# Nanobody substitutions against a Bradyrhizobium SgcJ/EcaC family oxidoreductase

The target is an SgcJ/EcaC family oxidoreductase from Bradyrhizobium, and the binder is a 118-residue nanobody.

Target sequence: MSVSIAQAGPKEDAARLVERWSKAFADADLDGIVSLYAPEATMIGTFGKVVMTKPEQIRKYFEATILNSRPNTVALQSAETLLIDERTVVLAGFDTISGVMKDGQPYSSVGRVTFVIAKQGSDWKIVHLHRSPLPKT

Starting nanobody: QVQLVESGGGLVQAGGSLRLSCAASRSIRLIARMGWYRQAPGKQRELVADIFIDGYIDYADSVKGRFTIARDNAKNTAYLQMNSLKPEDTAVYYCNALLDGRDYDDLWGQGTQVTVSS

In silico complex, binder last:
């Protein structure tokens, strides 16, 4: 039982949303993932060439990324938050997506990720997500 | 390790059709891009078509309207339907895949010969 924080600020609310996103992705919960996006949200996937603008596109993208691996773990190694206003937060950082492929082999993918998160009514929603690979050295 | 296995090449008359397949030899979590390149004798290897995991498709101008690329993500397989083949389509066709990773390498198939006779 934890009612230790009665009134969290926008940065904390945005961070909690990203945690829910990370858990839904790690659980391969497609409905859970999509529910965290605003209906008008946009997204660019890690190697994508399309700006996704429809919930169905976002769902199909995530569906494709989890077809051949379980479990997925998403860890945010470094993240900075920028408070734009009381209803809008930018969270940018680096994540590691890890898990096991169908044949039992491990995998790991490190990326650069930016979330734009906005309060819509009483709910915080992802309005934009961009993930890109680390540049090669 | 992971290999790309091509099939479907061969000899065909001009105006005919072939369907190339390319499959990964084992499970891969994510293939960001799969595609086909070709190399005719004495020529540089050139892009024919590729398809990204998000559905983006690019075709070389010389094959637009005649070739169609598709992918099956569950099987990590790409297909190239080649219609209205011309003698100038004669080449070795190589499958290529871009994998996710910090220091990723492109995977290449061994190539399959396509010969179009007049």
């Amino acid at each position: 039982m934890s009612v230790s924080i009665a009134q969290a600020g926008p940065k904390e609310d945005a961070a909690r949303l990203v945690e829910r996103w990370s858990k839904a992705f790690a659980d391969a919960d497609l409905d859970g993932i999509v529910s965290l996006y605003a209906p008008e949200a946009t997204m660019i996937g890690t190697f994508g060439k399309v700006v996704m603008t429809k919930p169905e596109q976002i769902r199909k993208y995530f569906e494709a990324t989890i077809l051949n691996s379980r479990p997925n773990t998403v860890a945010l190694q470094s993240a900075e938050t920028l408070l734009i206003d009381e209803r809008t937060v930018v969270l940018a950082g680096f994540d590691t997506i890890s898990g096991v492929m169908k044949d039992g082999q491990p995998y790991s993918s490190v990326g650069r990720v930016t979330f734009v998160i906005a309060k819509q009514g009483s709910d915080w929603k992802i309005v934009h997500l961009h993930r890109s690979p680390l540049p090669k050295t | 390790q992971v290999q790309l296995v091509e099939s479907g090449g061969g000899l065909v008359q001009a105006g005919g059709s072939l369907r190339l397949s390319c499959a990964a030899s084992r499970s891969i979590r994510l293939i960001a891009r799969m595609g086909w390149y070709r190399q005719a004798p004495g020529k540089q290897r050139e892009l024919v078509a590729d398809i990204f995991i998000d559905g983006y498709i690019d075709y070389a101008d010389s094959v637009k309207g005649r070739f169609t690329i598709a992918r099956d993500n569950a099987k990590n397989t790409a297909y190239l339907q080649m219609n209205s083949l011309k003698p100038e389509d004669t080449a070795v066709y190589y499958c290529n895949a871009l994998l996710d990773g910090r220091d990723y390498d492109d995977l290449w198939g061994q190539g399959t010969q396509v010969t179009v006779s007049s």

The site on the target includes a loop from F47 to V50, helical residues A64 and T65, strand residues M101, Y107 and S109, and charged loop residues D103 and K136. Numbering is sequential along each chain and follows no antibody scheme.

All structures and outcomes here are computed predictions, untested by experiment. Each design modifies the working design, the best so far, and is compared with it.

## Design 1: R102P+D105E

In CDR3 of the starting nanobody, R102 has no stable target contact and D105 only grazes target K136. R102P+D105E is predicted to be advantageous and becomes the working design. P102 brushes target S108, while E105 has no steady partner. Proline may stiffen the loop, but neither substitution is tested alone.

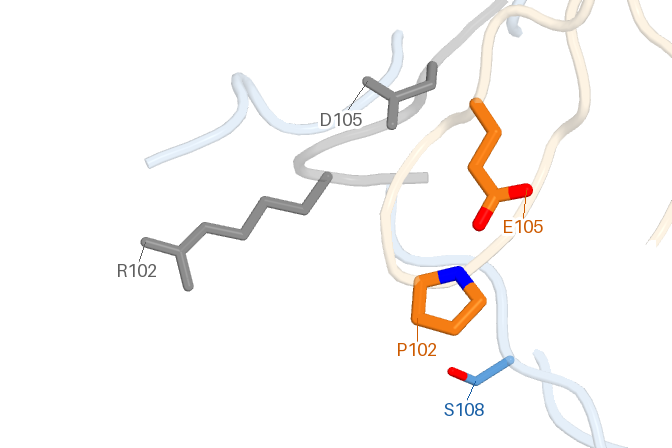
R102P+D105E near target S108, with the old binder overlaid on the new pose; old side chains are gray, new ones orange and target residues blue. In every panel, a dashed line is a polar contact in that particular model; the text follows the consensus of the predictions, so the two can differ.

## Design 2: Y56S+Y104L

Y56 in CDR2 lies against target K49 and V50, and Y104 in CDR3 against target F47, P133 and K136. With both replaced, predicted binding is weaker. S56 hardly reaches its partners and L104 loses P133, although binder D58 gains a salt bridge to target K49. Reduced aromatic surface at either position could be responsible.

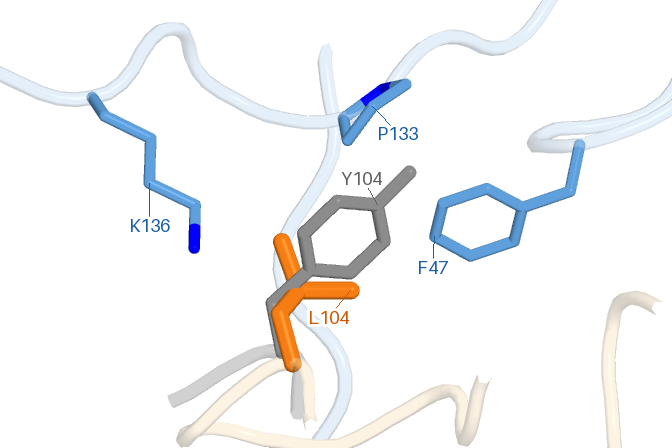
Y104L with target F47, P133 and K136.

## Design 3: Y56N

Here Y56, resting on target K49 and V50, changes alone. The calculation disfavors the substitution. Asparagine still contacts both residues, which suggests that a broad ring covers the lysine's hydrocarbon stem and the valine better than a small amide does.

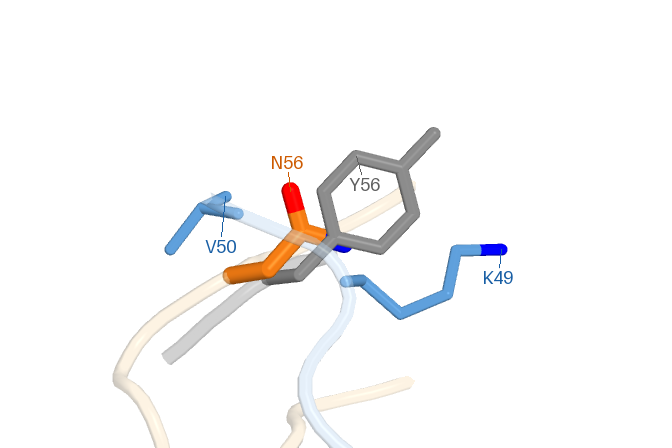
Y56N with target K49 and V50.

## Design 4: R26K+R29M

In CDR1, R26 forms a salt bridge with target D103, and R29 lies across target S69, M101 and Y107. The modelled interface deteriorates with R26K+R29M. K26 only skims target D103 and M29 loses S69. These losses may outweigh new contacts from binder I53 to target Y61 and from binder N73 to target A64.

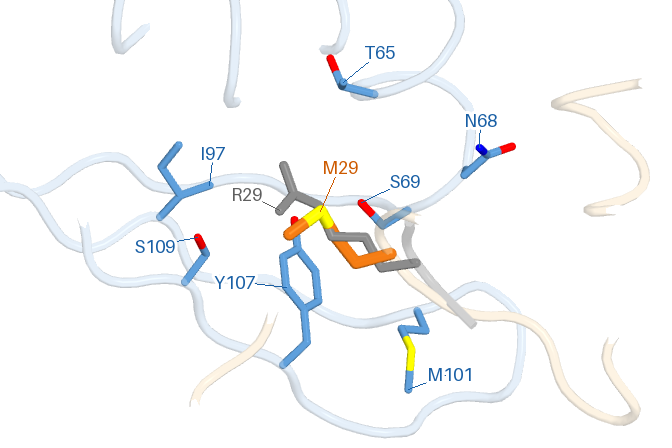
R29M among target residues including S69, M101 and Y107.

## Design 5: D54G

D54 in CDR2 hydrogen-bonds to the backbone of target K49 and V50 and sits against target G48, V50 and Y61. Glycine is predicted to be severely damaging. The binder can no longer be placed reliably, probably because the aspartate side chain anchors CDR2 to this loop.

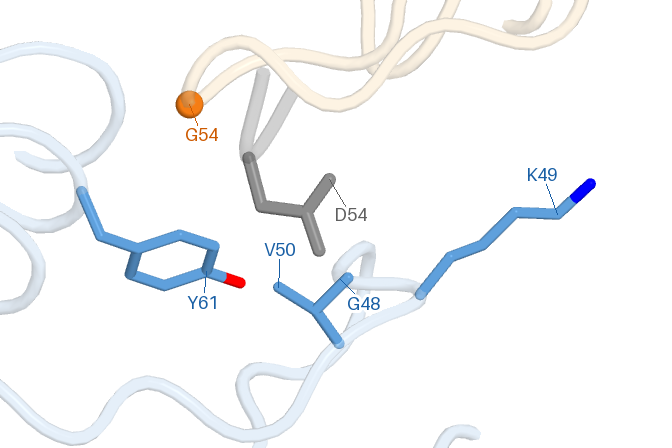
D54G with target G48, K49, V50 and Y61.

## Design 6: R26K+D54N

Two conservative substitutions alter R26, which pairs with target D103, and D54, which holds the target's K49 and V50 backbone. Predicted binding is far weaker, and no dependable pose emerges. Given design 5, D54N is a plausible cause, since an amide accepts backbone hydrogen bonds less well than a carboxylate, but R26K may contribute.

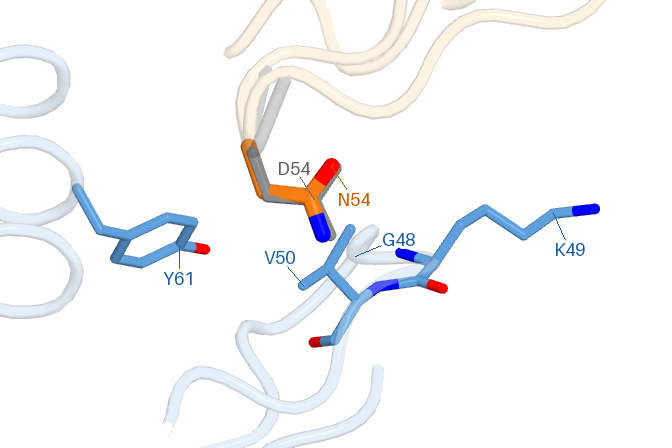
D54N overlaid on the earlier design's pose, with target G48, K49, V50 and Y61.

## Design 7: R29Y

Tyrosine replaces the arginine spanning target S69, M101 and Y107. The substitution is predicted to be tolerated, with no clear change, and the working design keeps R29. Y29 makes only light contact with target N68 and M101, and binder D103 loses a backbone hydrogen bond to target K136. The contacts do not explain why this costs so little.

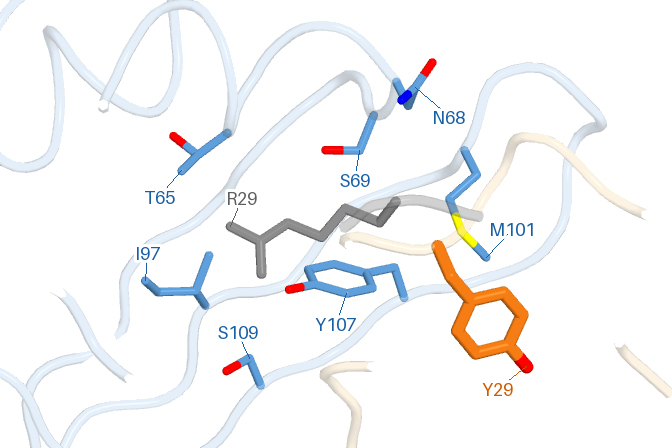
R29Y among target residues including N68, S69, M101 and Y107.

## Design 8: L30R

L30 in CDR1 rests on target T65. Arginine here is strongly disfavored by the calculation. It keeps the T65 contact but comes close to target R131, and binder R29 loses target S69. Repulsion between positive charges in a largely nonpolar neighborhood is the likely problem.

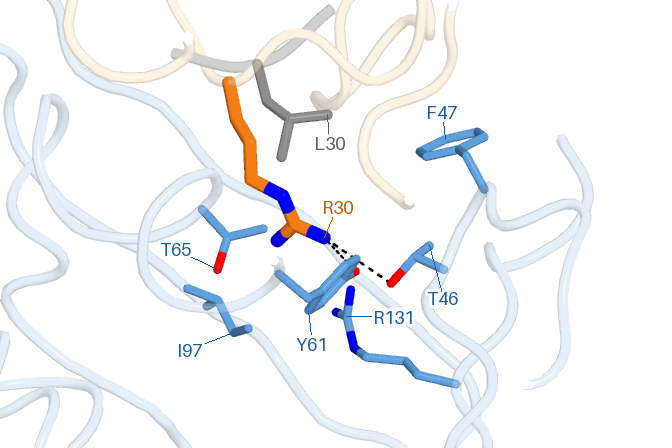
L30R among target residues including F47, T65 and R131.

## Design 9: I28V

I28 in CDR1, which only brushes target N68 and M101, is shortened by one carbon. The modelled interface improves, and V28 joins the working design. The same light contacts remain, while binder D103 loses its backbone hydrogen bond to target K136. Nothing in these contacts explains the gain, though valine may fit better within CDR1.

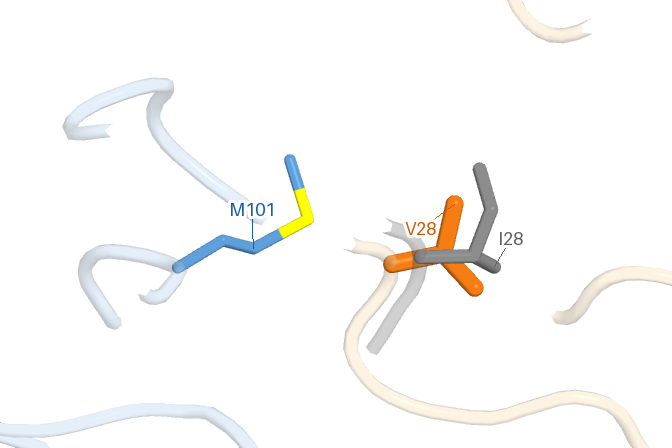
I28V beside target M101.

## Design 10: R26Y

R26, the salt-bridge partner of target D103, now changes alone. Tyrosine is predicted to be damaging. It makes only glancing contact with that aspartate, and a new hydrogen bond from binder N76 to target N68 apparently cannot make up for the lost charge pair.

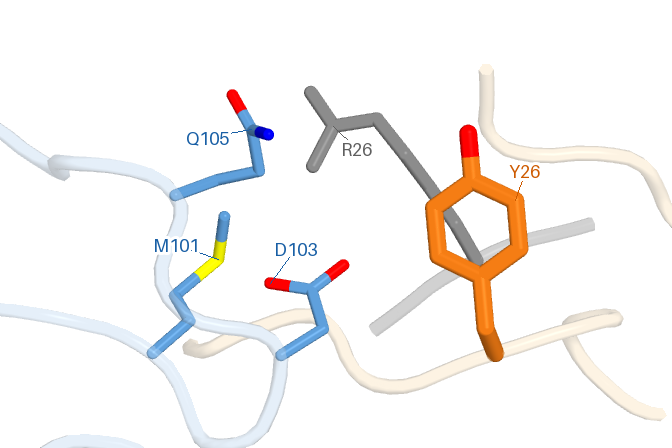
R26Y with target M101, D103 and Q105.

## Design 11: L30I

L30, against target T65, is exchanged for its isomer. Predicted binding is weaker. I30 still meets T65, but hydrogen bonds from binder R29 to the T65 backbone and from binder D100 to target S109 disappear. Branching nearer the backbone may disturb how the loops settle, so shape seems to matter here as well as charge.

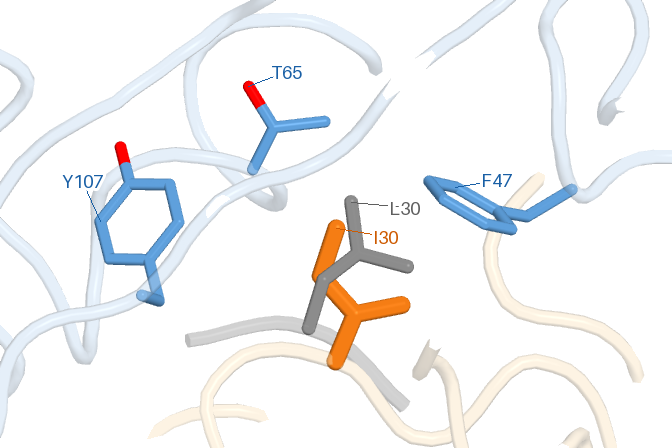
L30I with target F47, T65 and Y107.

## Design 12: A32L+D103P

A32 in CDR1 contacts target F47, and binder D103 in CDR3 grazes target K136. With A32L+D103P, the modelled interface deteriorates sharply. L32 still meets F47 and P103 has no steady contact, but the binder shifts. New contacts form with target K60, N68 and Y107, while binder R26 and S27 leave target D103 and R29 loses its hydrogen bond to target T65. Leucine may be too bulky, or proline may distort CDR3.

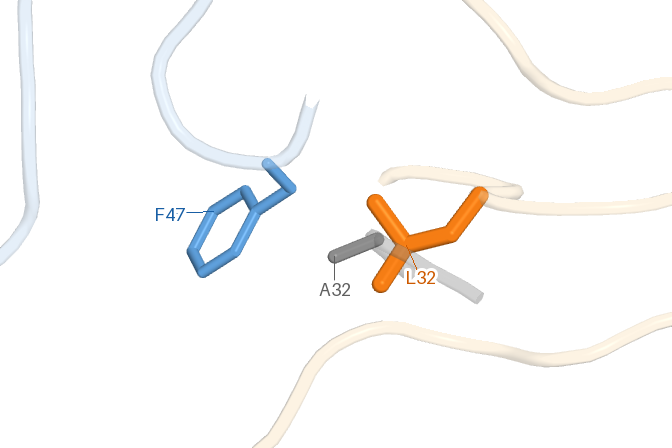
A32L beside target F47.

## Design 13: S27R+Y104T

S27 in CDR1 sits against target D103. Binder Y104 covers target F47, P133 and K136, with a backbone hydrogen bond to the last. The calculation disfavors the paired substitutions. R27 approaches the like-charged target K102, and T104 retains only slight contact with K136. Both repulsion and lost packing could contribute.

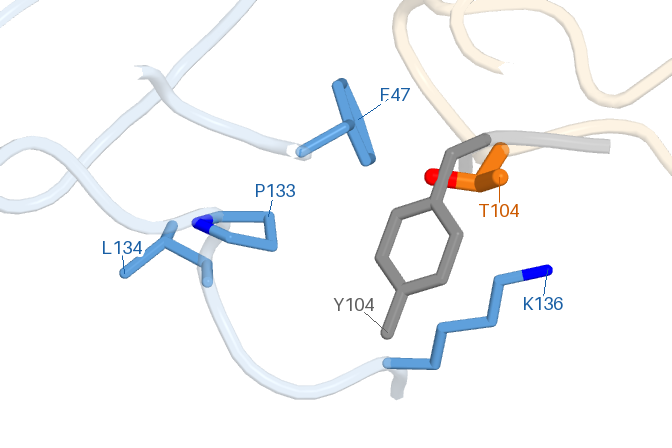
Y104T with target F47, P133, L134 and K136.

## Design 14: F52I+D103N

F52 in CDR2 lies against target K49, while binder D103 just reaches target K136. Predicted binding is stronger with F52I+D103N, and both enter the working design. I52 and N103 keep those same contacts, leaving the cause unclear. A better fit beside K49 or a change in CDR3 conformation is possible.

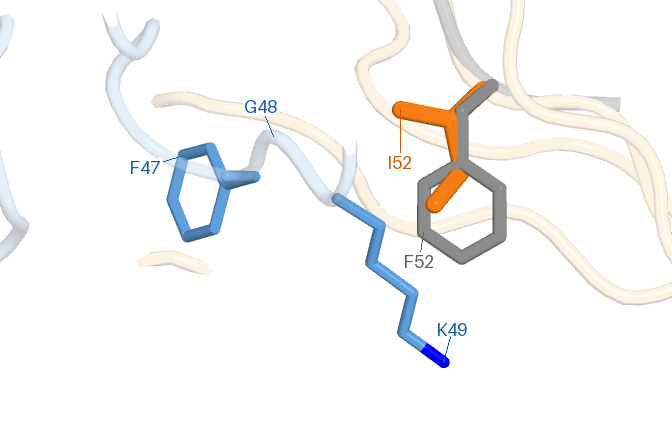
F52I with target F47, G48 and K49.

## Design 15: S27H+I52L

Binder S27 touches target D103, and binder I52 touches target K49. S27H+I52L is predicted to be damaging, so the working design stands. H27 contacts target K102 instead, while L52 meets target G48 as well as K49. As in design 13, a larger residue at position 27 may fit poorly, though neither design isolates it.

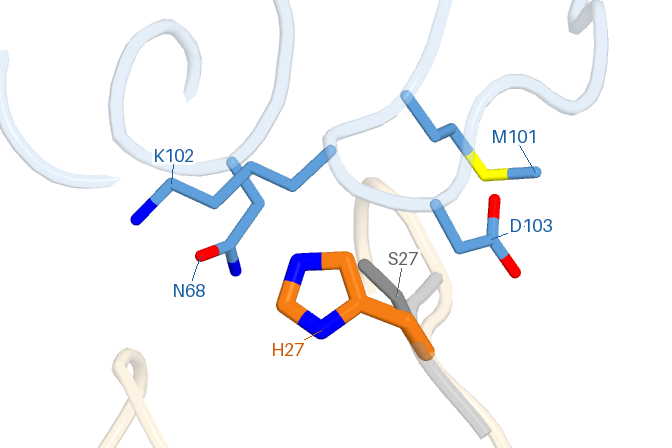
S27H with target N68, M101, K102 and D103.

## Final design: I28V+F52I+R102P+D103N+D105E

Design 14 is the best overall. The calculation strongly favors it over the starting nanobody and models its interface with confidence.

Final sequence: QVQLVESGGGLVQAGGSLRLSCAASRSVRLIARMGWYRQAPGKQRELVADIIIDGYIDYADSVKGRFTIARDNAKNTAYLQMNSLKPEDTAVYYCNALLDGPNYEDLWGQGTQVTVSS

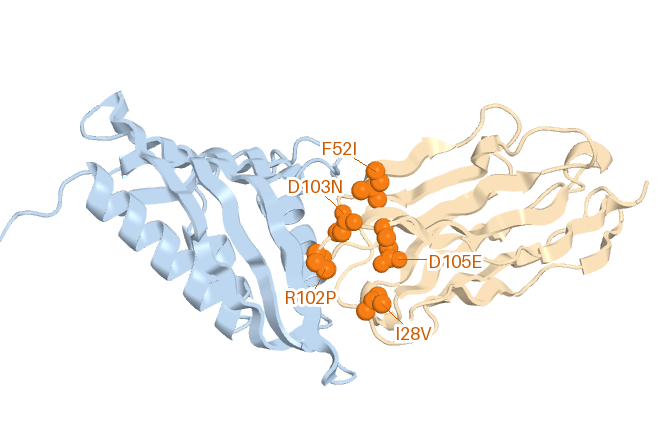
The final complex, with the target pale blue, the binder pale orange and side chains that differ from the start as orange spheres.

## What this target wants from a binder

The predictions favor an aspartate at binder position 54 to hold the backbone of target K49 and V50, flanked by I52 and an aromatic Y56. Target F47 is surrounded by binder A32, L98, D100 and Y104, with D100 also hydrogen-bonding to target S109. A small residue at 32 and a large ring at 104 appear suitable, although both change only in paired substitutions.

In CDR1, leucine is preferred at position 30 against target T65, and position 29 accepts arginine or tyrosine. Arginine at 26 and a small serine at 27 seem to suit the region around target D103, although the R26 salt bridge is not among the final contacts.

The calculation argues against removing the carboxylate at 54, shrinking the interface tyrosines, or placing positive charge near target R131 and possibly K102. The substitutions it favors preserve the central contacts and lie mostly at the edge of the interface.